Researcher: The target is GlpP, the glycerol-3-phosphate responsive antiterminator from Thermotogota.

Target sequence: MMKQYFSYPIVPAVRENTNIQKVLESKANSVFLLTGDITELKKIIEIFHRASKYVFVHLDLIKGLGKDEAAVKYLRMEAKADGLITTKGNLIDVAKKLDLIPIQRIFLLDSQSIETGVAQVKTHQPEYIEVLPGLLPEVIKLIKEQVKIPIITGGLVKTLNQVKQALNAGALAVSTSEESLWNISF

Starting minibinder: SLSAEVESLLRRIRPLVRRARRRRAARGDDDDDDDAALDDADNPDNVRFLTELFYDDDVARELARQ

Backbone model:
Amino acid sequence: MMKQYFSYPIVPAVRENTNIQKVLESKANSVFLLTGDITELKKIIEIFHRASKYVFVHLDLIKGLGKDEAAVKYLRMEAKADGLITTKGNLIDVAKKLDLIPIQRIFLLDSQSIETGVAQVKTHQPEYIEVLPGLLPEVIKLIKEQVKIPIITGGLVKTLNQVKQALNAGALAVSTSEESLWNISF
Amino acid sequence: SLSAEVESLLRRIRPLVRRARRRRAARGDDDDDDDAALDDADNPDNVRFLTELFYDDDVARELARQ
């Protein structure tokens, strides 16, 4: 690949209380930005870029940012995000047109949400899938059998064993807010 | 089945969800209904709640102790 956004298989999940300095010092080459507002977005992305981190922004979680095509354009053109995370398939389509790396998030809540999520992924063809929570390795295996798109998982992951179970099930990477996991040697 | 595994996980974390919502209410951050349907992935309030739930340190630690 010309770019390898998940060459280190653990991704810091940045939340409101996250120690940003620990993210900057991590081995990860990508971060998931799961909090913020429109007034600070460009500044935080610049900070991560200076530390050679790619930034994937969860569109739906940014205060003051709409959930539409204009918001995707803002992420790409003004905030300079590398990618976006969203549950909305139409915004995956917009991101692809704007050269913004699309990650489609699926919540693993029941069999219907899994079926709906897989159908959306097949329709919209994101570059990556994110599935939550990260503690369902058998579901990761089943989704991987149905689609060729790489899977990132996260949510409720706090231990190395949980990371290993997700990776062994076929996840490309694991997102976690647990900073003690951000520098594990593999 | 897949839904049985997911439902078992949710039953283990629901008591911890109630504690998290009580802390949020005690701070006066909002008065949102905590009964919002977990299956409405298009609802922005639900996306935020599920993200907060799945990245809540207290929930994750409690589950790891089991």

All structures and binding effects here are computed estimates, with no experimental test behind them.

What happens with the binder edits Ser3 to Thr and Leu63 to Met? Ser3 has no lasting contact, and Leu63 grazes target Leu156.

Modeller: Predicted affinity is essentially unchanged, so the starting design remains the parent. Thr3 brushes target Ser111, and Met63 brushes Leu135 and Leu156, probably too lightly to matter.

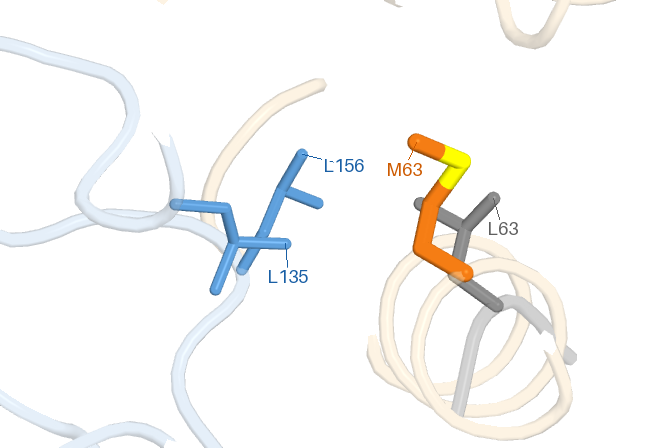
Leu63 to Met near Leu135 and Leu156, with the old side chain gray, the new one orange and target residues blue. In every panel, a dashed line is a polar contact in that particular model; the text goes by what most predictions agree on, which may be fewer bonds.

Researcher: What about Val6 to Thr and Leu10 to Phe, in the first helix? Val6 rests on target Leu136, while Leu10 just reaches Leu109.

Modeller: This variant is predicted to bind better and becomes the parent. Phe10 lies against target Leu108, Leu109, Asp110, Ile114 and Leu136, while Thr6 and the binder's Ser3 backbone hydrogen-bond to target Glu138. Filling a largely hydrophobic patch and pairing with a carboxylate could both help.

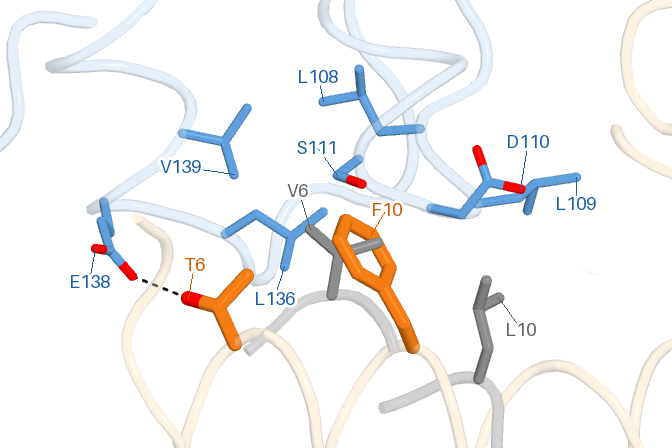
Leu10 to Phe and Val6 to Thr near Leu109, Leu136 and Glu138, with the old binder overlaid on the new pose.

Researcher: Next come Leu2 to Met, Arg48 to Ile and Tyr55 to Trp. Leu2 touches target Ser111 and Ile114, and Arg48 touches Leu61. Tyr55 sits among target Ala13, Arg15 and Leu34, hydrogen-bonding to Ser175.

Modeller: Predicted affinity decreases. Ile48 keeps target Leu61, but Met2 loses Ile114, and Trp55, lacking a hydroxyl, loses the Ser175 bond. Either loss may contribute.

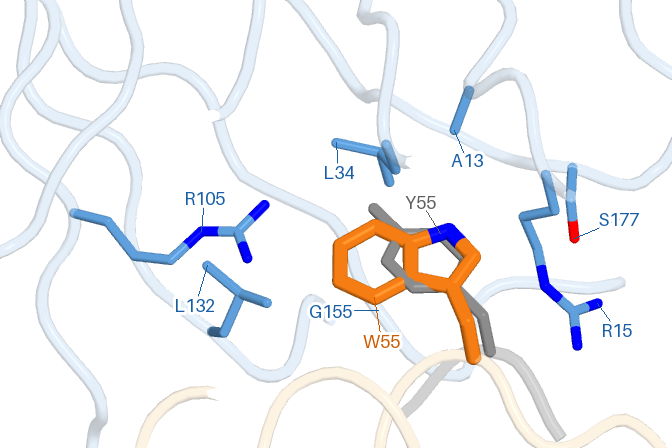
Tyr55 to Trp near Ala13, Arg15 and Leu34.

Researcher: And Phe10 to Ala with Asp57 to Ser? Phe10 covers the target's Leu109 patch, and Asp57 forms a salt bridge with target Lys158.

Modeller: The variant is inferior by the score. Ala10 only skims target Leu109, Ser57 has no stable partner, and Thr6 loses its bond to target Glu138. A methyl group is probably too small for the patch.

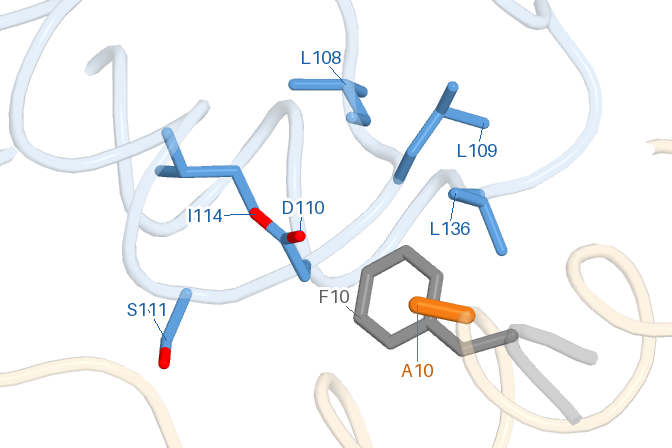
Phe10 to Ala near Leu109, Ile114 and Leu136.

Researcher: Take Phe10 to Arg, Leu50 to Val and Val59 to Ile. Phe10 occupies that patch, Leu50 meets target Phe107 and Leu109, and Val59 meets Leu156.

Modeller: It is predicted to bind far worse. Arg10 retains only target Leu109, Val50 only Phe107, and Ile59 hardly reaches Leu156. The hydrogen bonds to target Glu138 also vanish. A charge on this greasy surface plausibly compounds the lost packing.

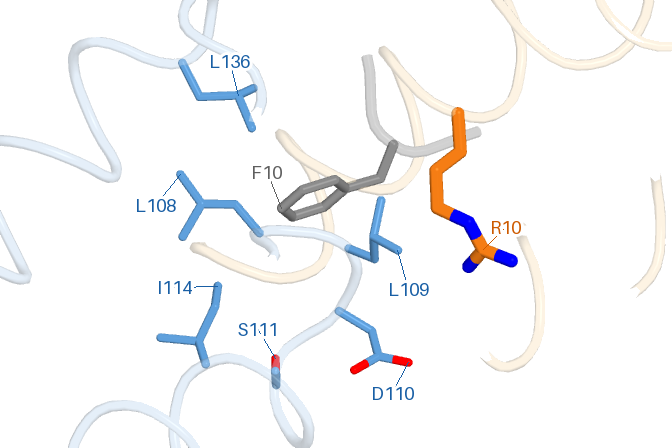
Phe10 to Arg near Leu108, Leu109 and Ile114.

Researcher: In the last helix, Ala60 touches target Lys158, and Leu63 skims Leu135 and Leu156. How do Ala60 to Val and Leu63 to Gly fare?

Modeller: Predicted affinity decreases. Val60 contacts target Leu156 instead, while Gly63 and the binder's Val59 lose hold of it. Glycine and beta-branched valine both favor helices less, which may loosen this segment.

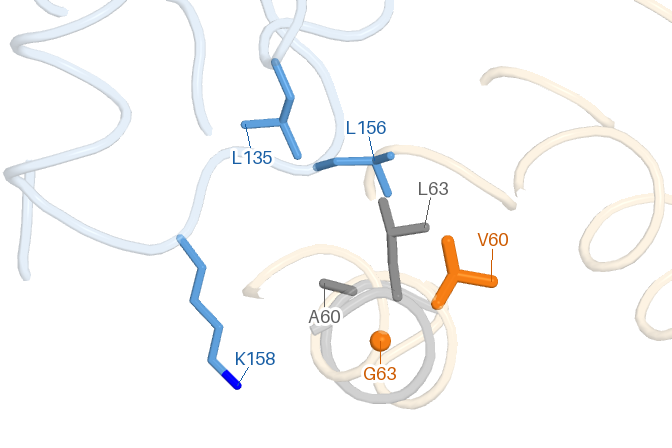
Ala60 to Val and Leu63 to Gly near Leu135, Leu156 and Lys158.

Researcher: What of Val47 to Leu and Val59 to Ile? Val47 lies against target Thr87 and Phe107, and Val59 against Leu156.

Modeller: The pair is inferior by the score. Both keep their partners, Leu47 adds target Asp60, and the binder's Phe54 slips off target Gly155. These small shifts don't clearly explain the result.

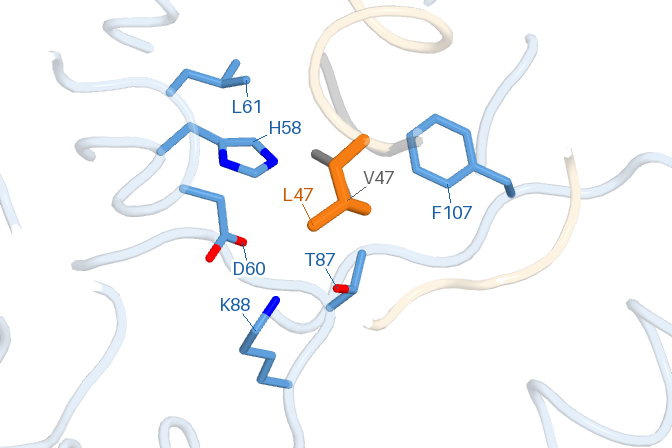
Val47 to Leu near Asp60, Thr87 and Phe107.

Researcher: Consider Pro44 to Asp, Val47 to Leu and Tyr55 to Asp, in the third helix. Pro44 has no regular partner, Val47 touches target Thr87 and Phe107, and Tyr55 fills the site beside Ala13 and Leu34.

Modeller: This variant is predicted to bind worse. Asp44 gains a salt bridge with target Lys88, and Leu47 trades Thr87 for Asp60, but Asp55 holds only Arg15. Removing the ring's packing likely costs more than the bridge returns.

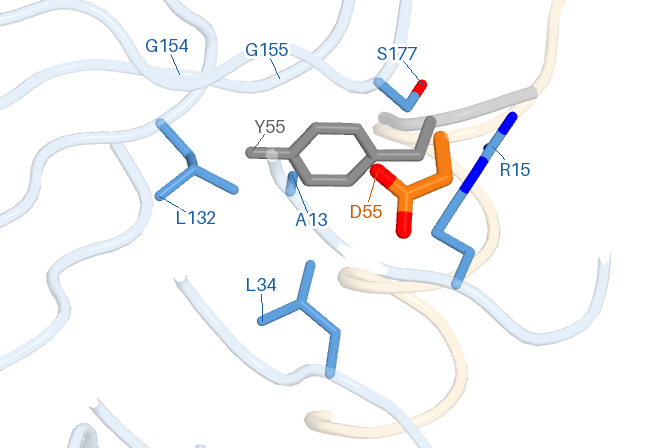
Tyr55 to Asp near Ala13, Arg15 and Leu34.

Researcher: How about Arg48 to Gln, Leu50 to Met and Asp57 to Glu? The old residues engage target Leu61, Phe107 with Leu109, and Lys158, respectively.

Modeller: The variant is level by the score, so the parent stays. All those contacts survive, including the salt bridge, presumably because each replacement offers similar reach or chemistry.

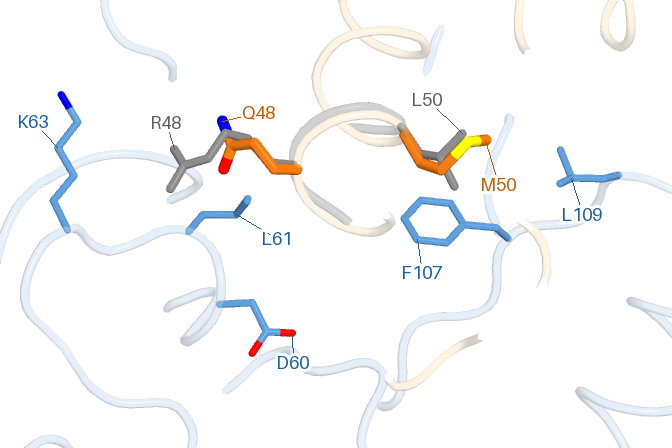
Leu50 to Met and Arg48 to Gln near Leu61, Phe107 and Leu109.

Researcher: Now Phe10 to Met, Leu50 to Met and Phe54 to Val. Phe10 and Leu50 share target Leu109, while Phe54 spans Phe107, Leu109, Leu132, Pro133, Gly155 and Leu156.

Modeller: Predicted affinity decreases sharply. Met50 keeps its partners, but Met10 loses target Leu108 and Ile114. Val54 preserves a backbone hydrogen bond to target Leu156, yet packs against only Leu132 and Gly155. Since Met50 was tolerated earlier, the lost rings are likelier causes.

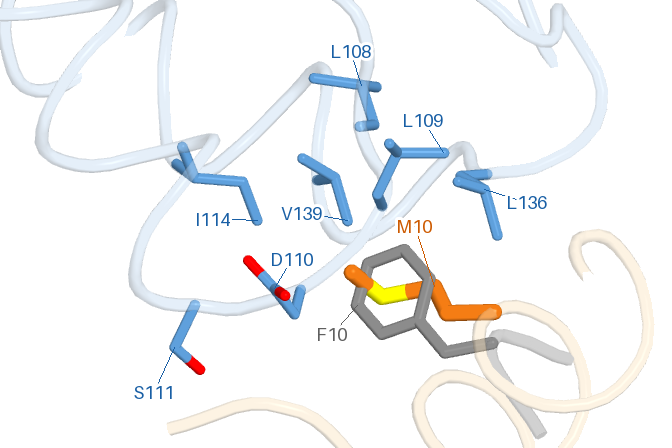
Phe10 to Met near Leu109, Asp110 and Leu136.

Researcher: And Phe10 to Leu with Asp57 to Ile, replacing the ring on the target's Leu109 patch and the bridge to its Lys158?

Modeller: Predicted affinity holds about steady, and the parent stays. Leu10 keeps target Leu109 and Leu136, Ile57 meets Glu178, and the binder's Tyr55 gains a hydrogen bond to target Glu130. Neither ring nor bridge seems indispensable, though the new contacts may compensate.

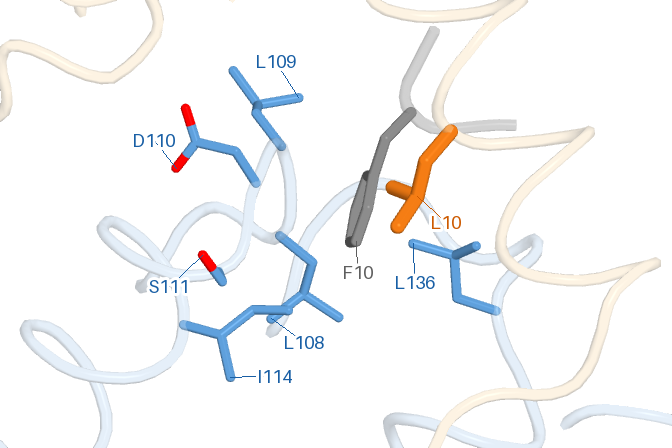
Phe10 to Leu near Leu109 and Leu136.

Researcher: What about Leu9 to Phe and Ala41 to Thr? Leu9 touches target Leu135 and Leu136, while Ala41, in a loop, has no persistent contact.

Modeller: This variant is superior by the score and takes over as parent. Phe9 extends to target Pro133. Thr41 nestles against target Thr87 and Phe107, its backbone hydrogen-bonding to Thr87, and the binder's Asp42 backbone bonds to target Lys88. Broader hydrophobic coverage and an anchored loop may both contribute.

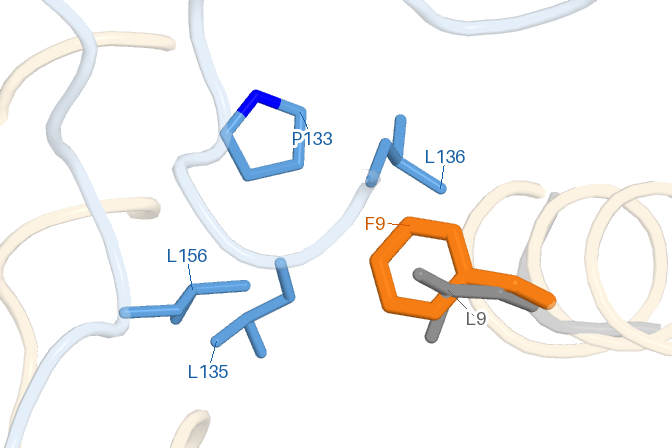
Leu9 to Phe near Pro133, Leu135 and Leu136.

Researcher: Next are Leu53 to Val and Ala60 to Met. Leu53 grazes target Leu156, and Ala60 touches Lys158.

Modeller: It is predicted to bind about equally, leaving the parent in place. Val53 remains marginal, and Met60 adds target Leu156, apparently for little net benefit.

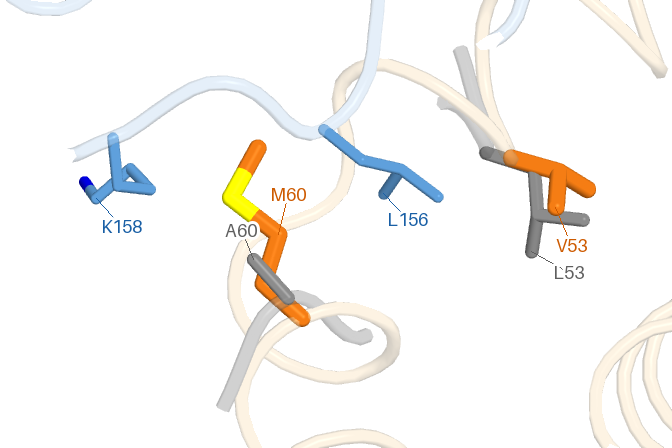
Ala60 to Met and Leu53 to Val near Leu156 and Lys158.

Researcher: Take Leu2 to Ile, Phe10 to Gln and Val47 to Pro. Leu2 touches target Ser111 and Ile114, Phe10 the Leu109 patch, and Val47 Phe107.

Modeller: The variant is predicted to bind worse. Ile2 swaps target Ile114 for Leu142, and Pro47 adds Asp60. Gln10 hydrogen-bonds to the target's Leu109 backbone, probably a poor substitute for hydrophobic packing. Ser3 and Thr6 also release target Glu138.

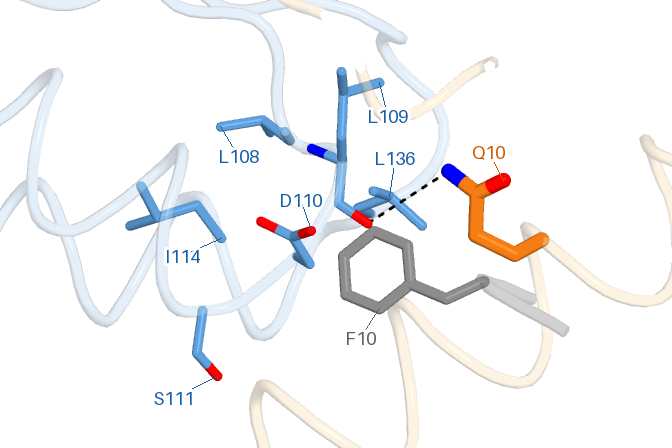
Phe10 to Gln near Leu109, Ile114 and Leu136.

Researcher: How do Ile13 to Leu, Asp39 to Thr and Glu52 to Asp fare? Ile13 skims target Leu109 and Leu156, Asp39 sits near the like-charged target Asp110, and Glu52 just reaches Arg15.

Modeller: Predicted affinity increases, making this the parent. Leu13 settles against target Leu109, Thr39 removes the charge beside Asp110, and Asp52 forms a salt bridge with Arg15. Any of these could help, evidently enough to offset the lost bridge between binder Arg14 and target Asp110.

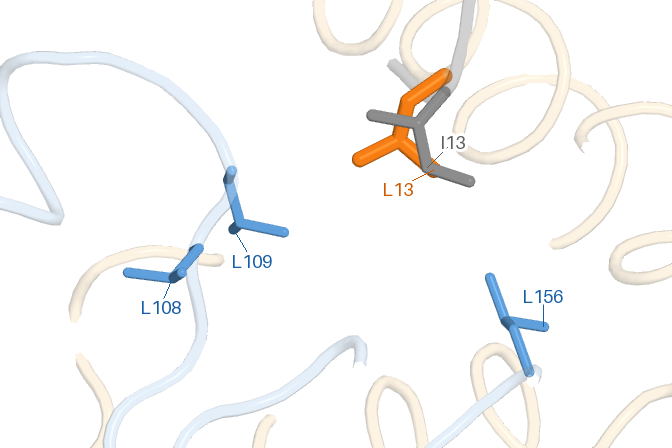
Ile13 to Leu near Leu108, Leu109 and Leu156.

Researcher: And Phe10 to Trp with Phe54 to Ile? Phe10 covers the target's Leu109 patch, and Phe54 reaches from its Phe107 to Leu156.

Modeller: It is inferior by the score. Trp10 hydrogen-bonds to the target's Leu108 backbone but loses Ile114. Ile54 keeps its backbone bond but gives up packing against target Leu109, Pro133 and Leu156. An oversized ring, an undersized replacement, or both may be responsible.

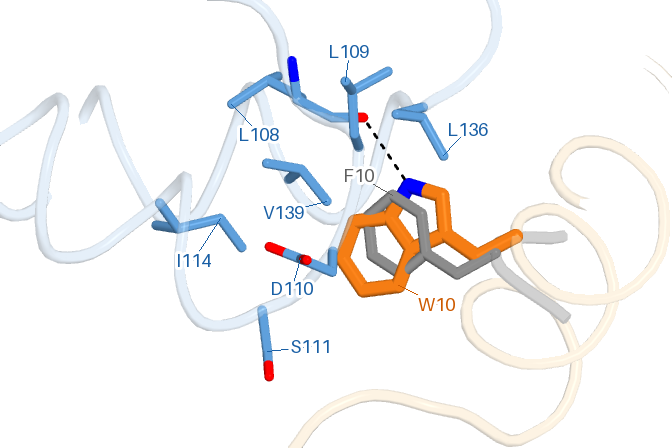
Phe10 to Trp near Leu108, Leu109 and Leu136.

Researcher: Which design is best overall?

Modeller: The current parent, predicted to bind far better than the start. It carries Val6 to Thr, Leu9 to Phe, Leu10 to Phe, Ile13 to Leu, Asp39 to Thr, Ala41 to Thr and Glu52 to Asp.

Final sequence: SLSAETESFFRRLRPLVRRARRRRAARGDDDDDDDAALTDTDNPDNVRFLTDLFYDDDVARELARQ

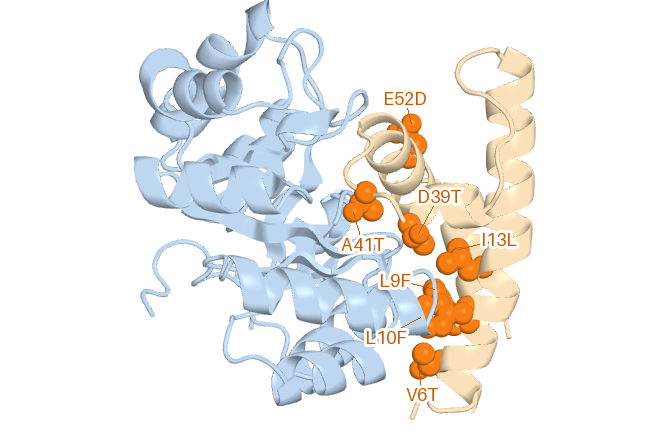
The final complex, with the target pale blue, the binder pale orange and changed side chains as orange spheres.

Researcher: What does this target want from a binder?

Modeller: The predictions favor hydrophobic coverage of target Phe107, Leu109, Leu136 and Leu156, with polar partners around it, though grouped edits leave individual credit uncertain. On the binder, that means Phe at 9 and 54, Phe or possibly Leu at 10, Leu at 13, Val at 47, Leu or Met at 50, and Tyr at 55 beside target Ala13 and Leu34. Around these, they favor Thr6 toward target Glu138, Thr41 at target Thr87, Asp52 opposite target Arg15, and a neutral residue at 39. They disfavor variants with tiny or polar residues at 10, smaller branched ones at 54, Trp or Asp at 55, or glycine in the last helix.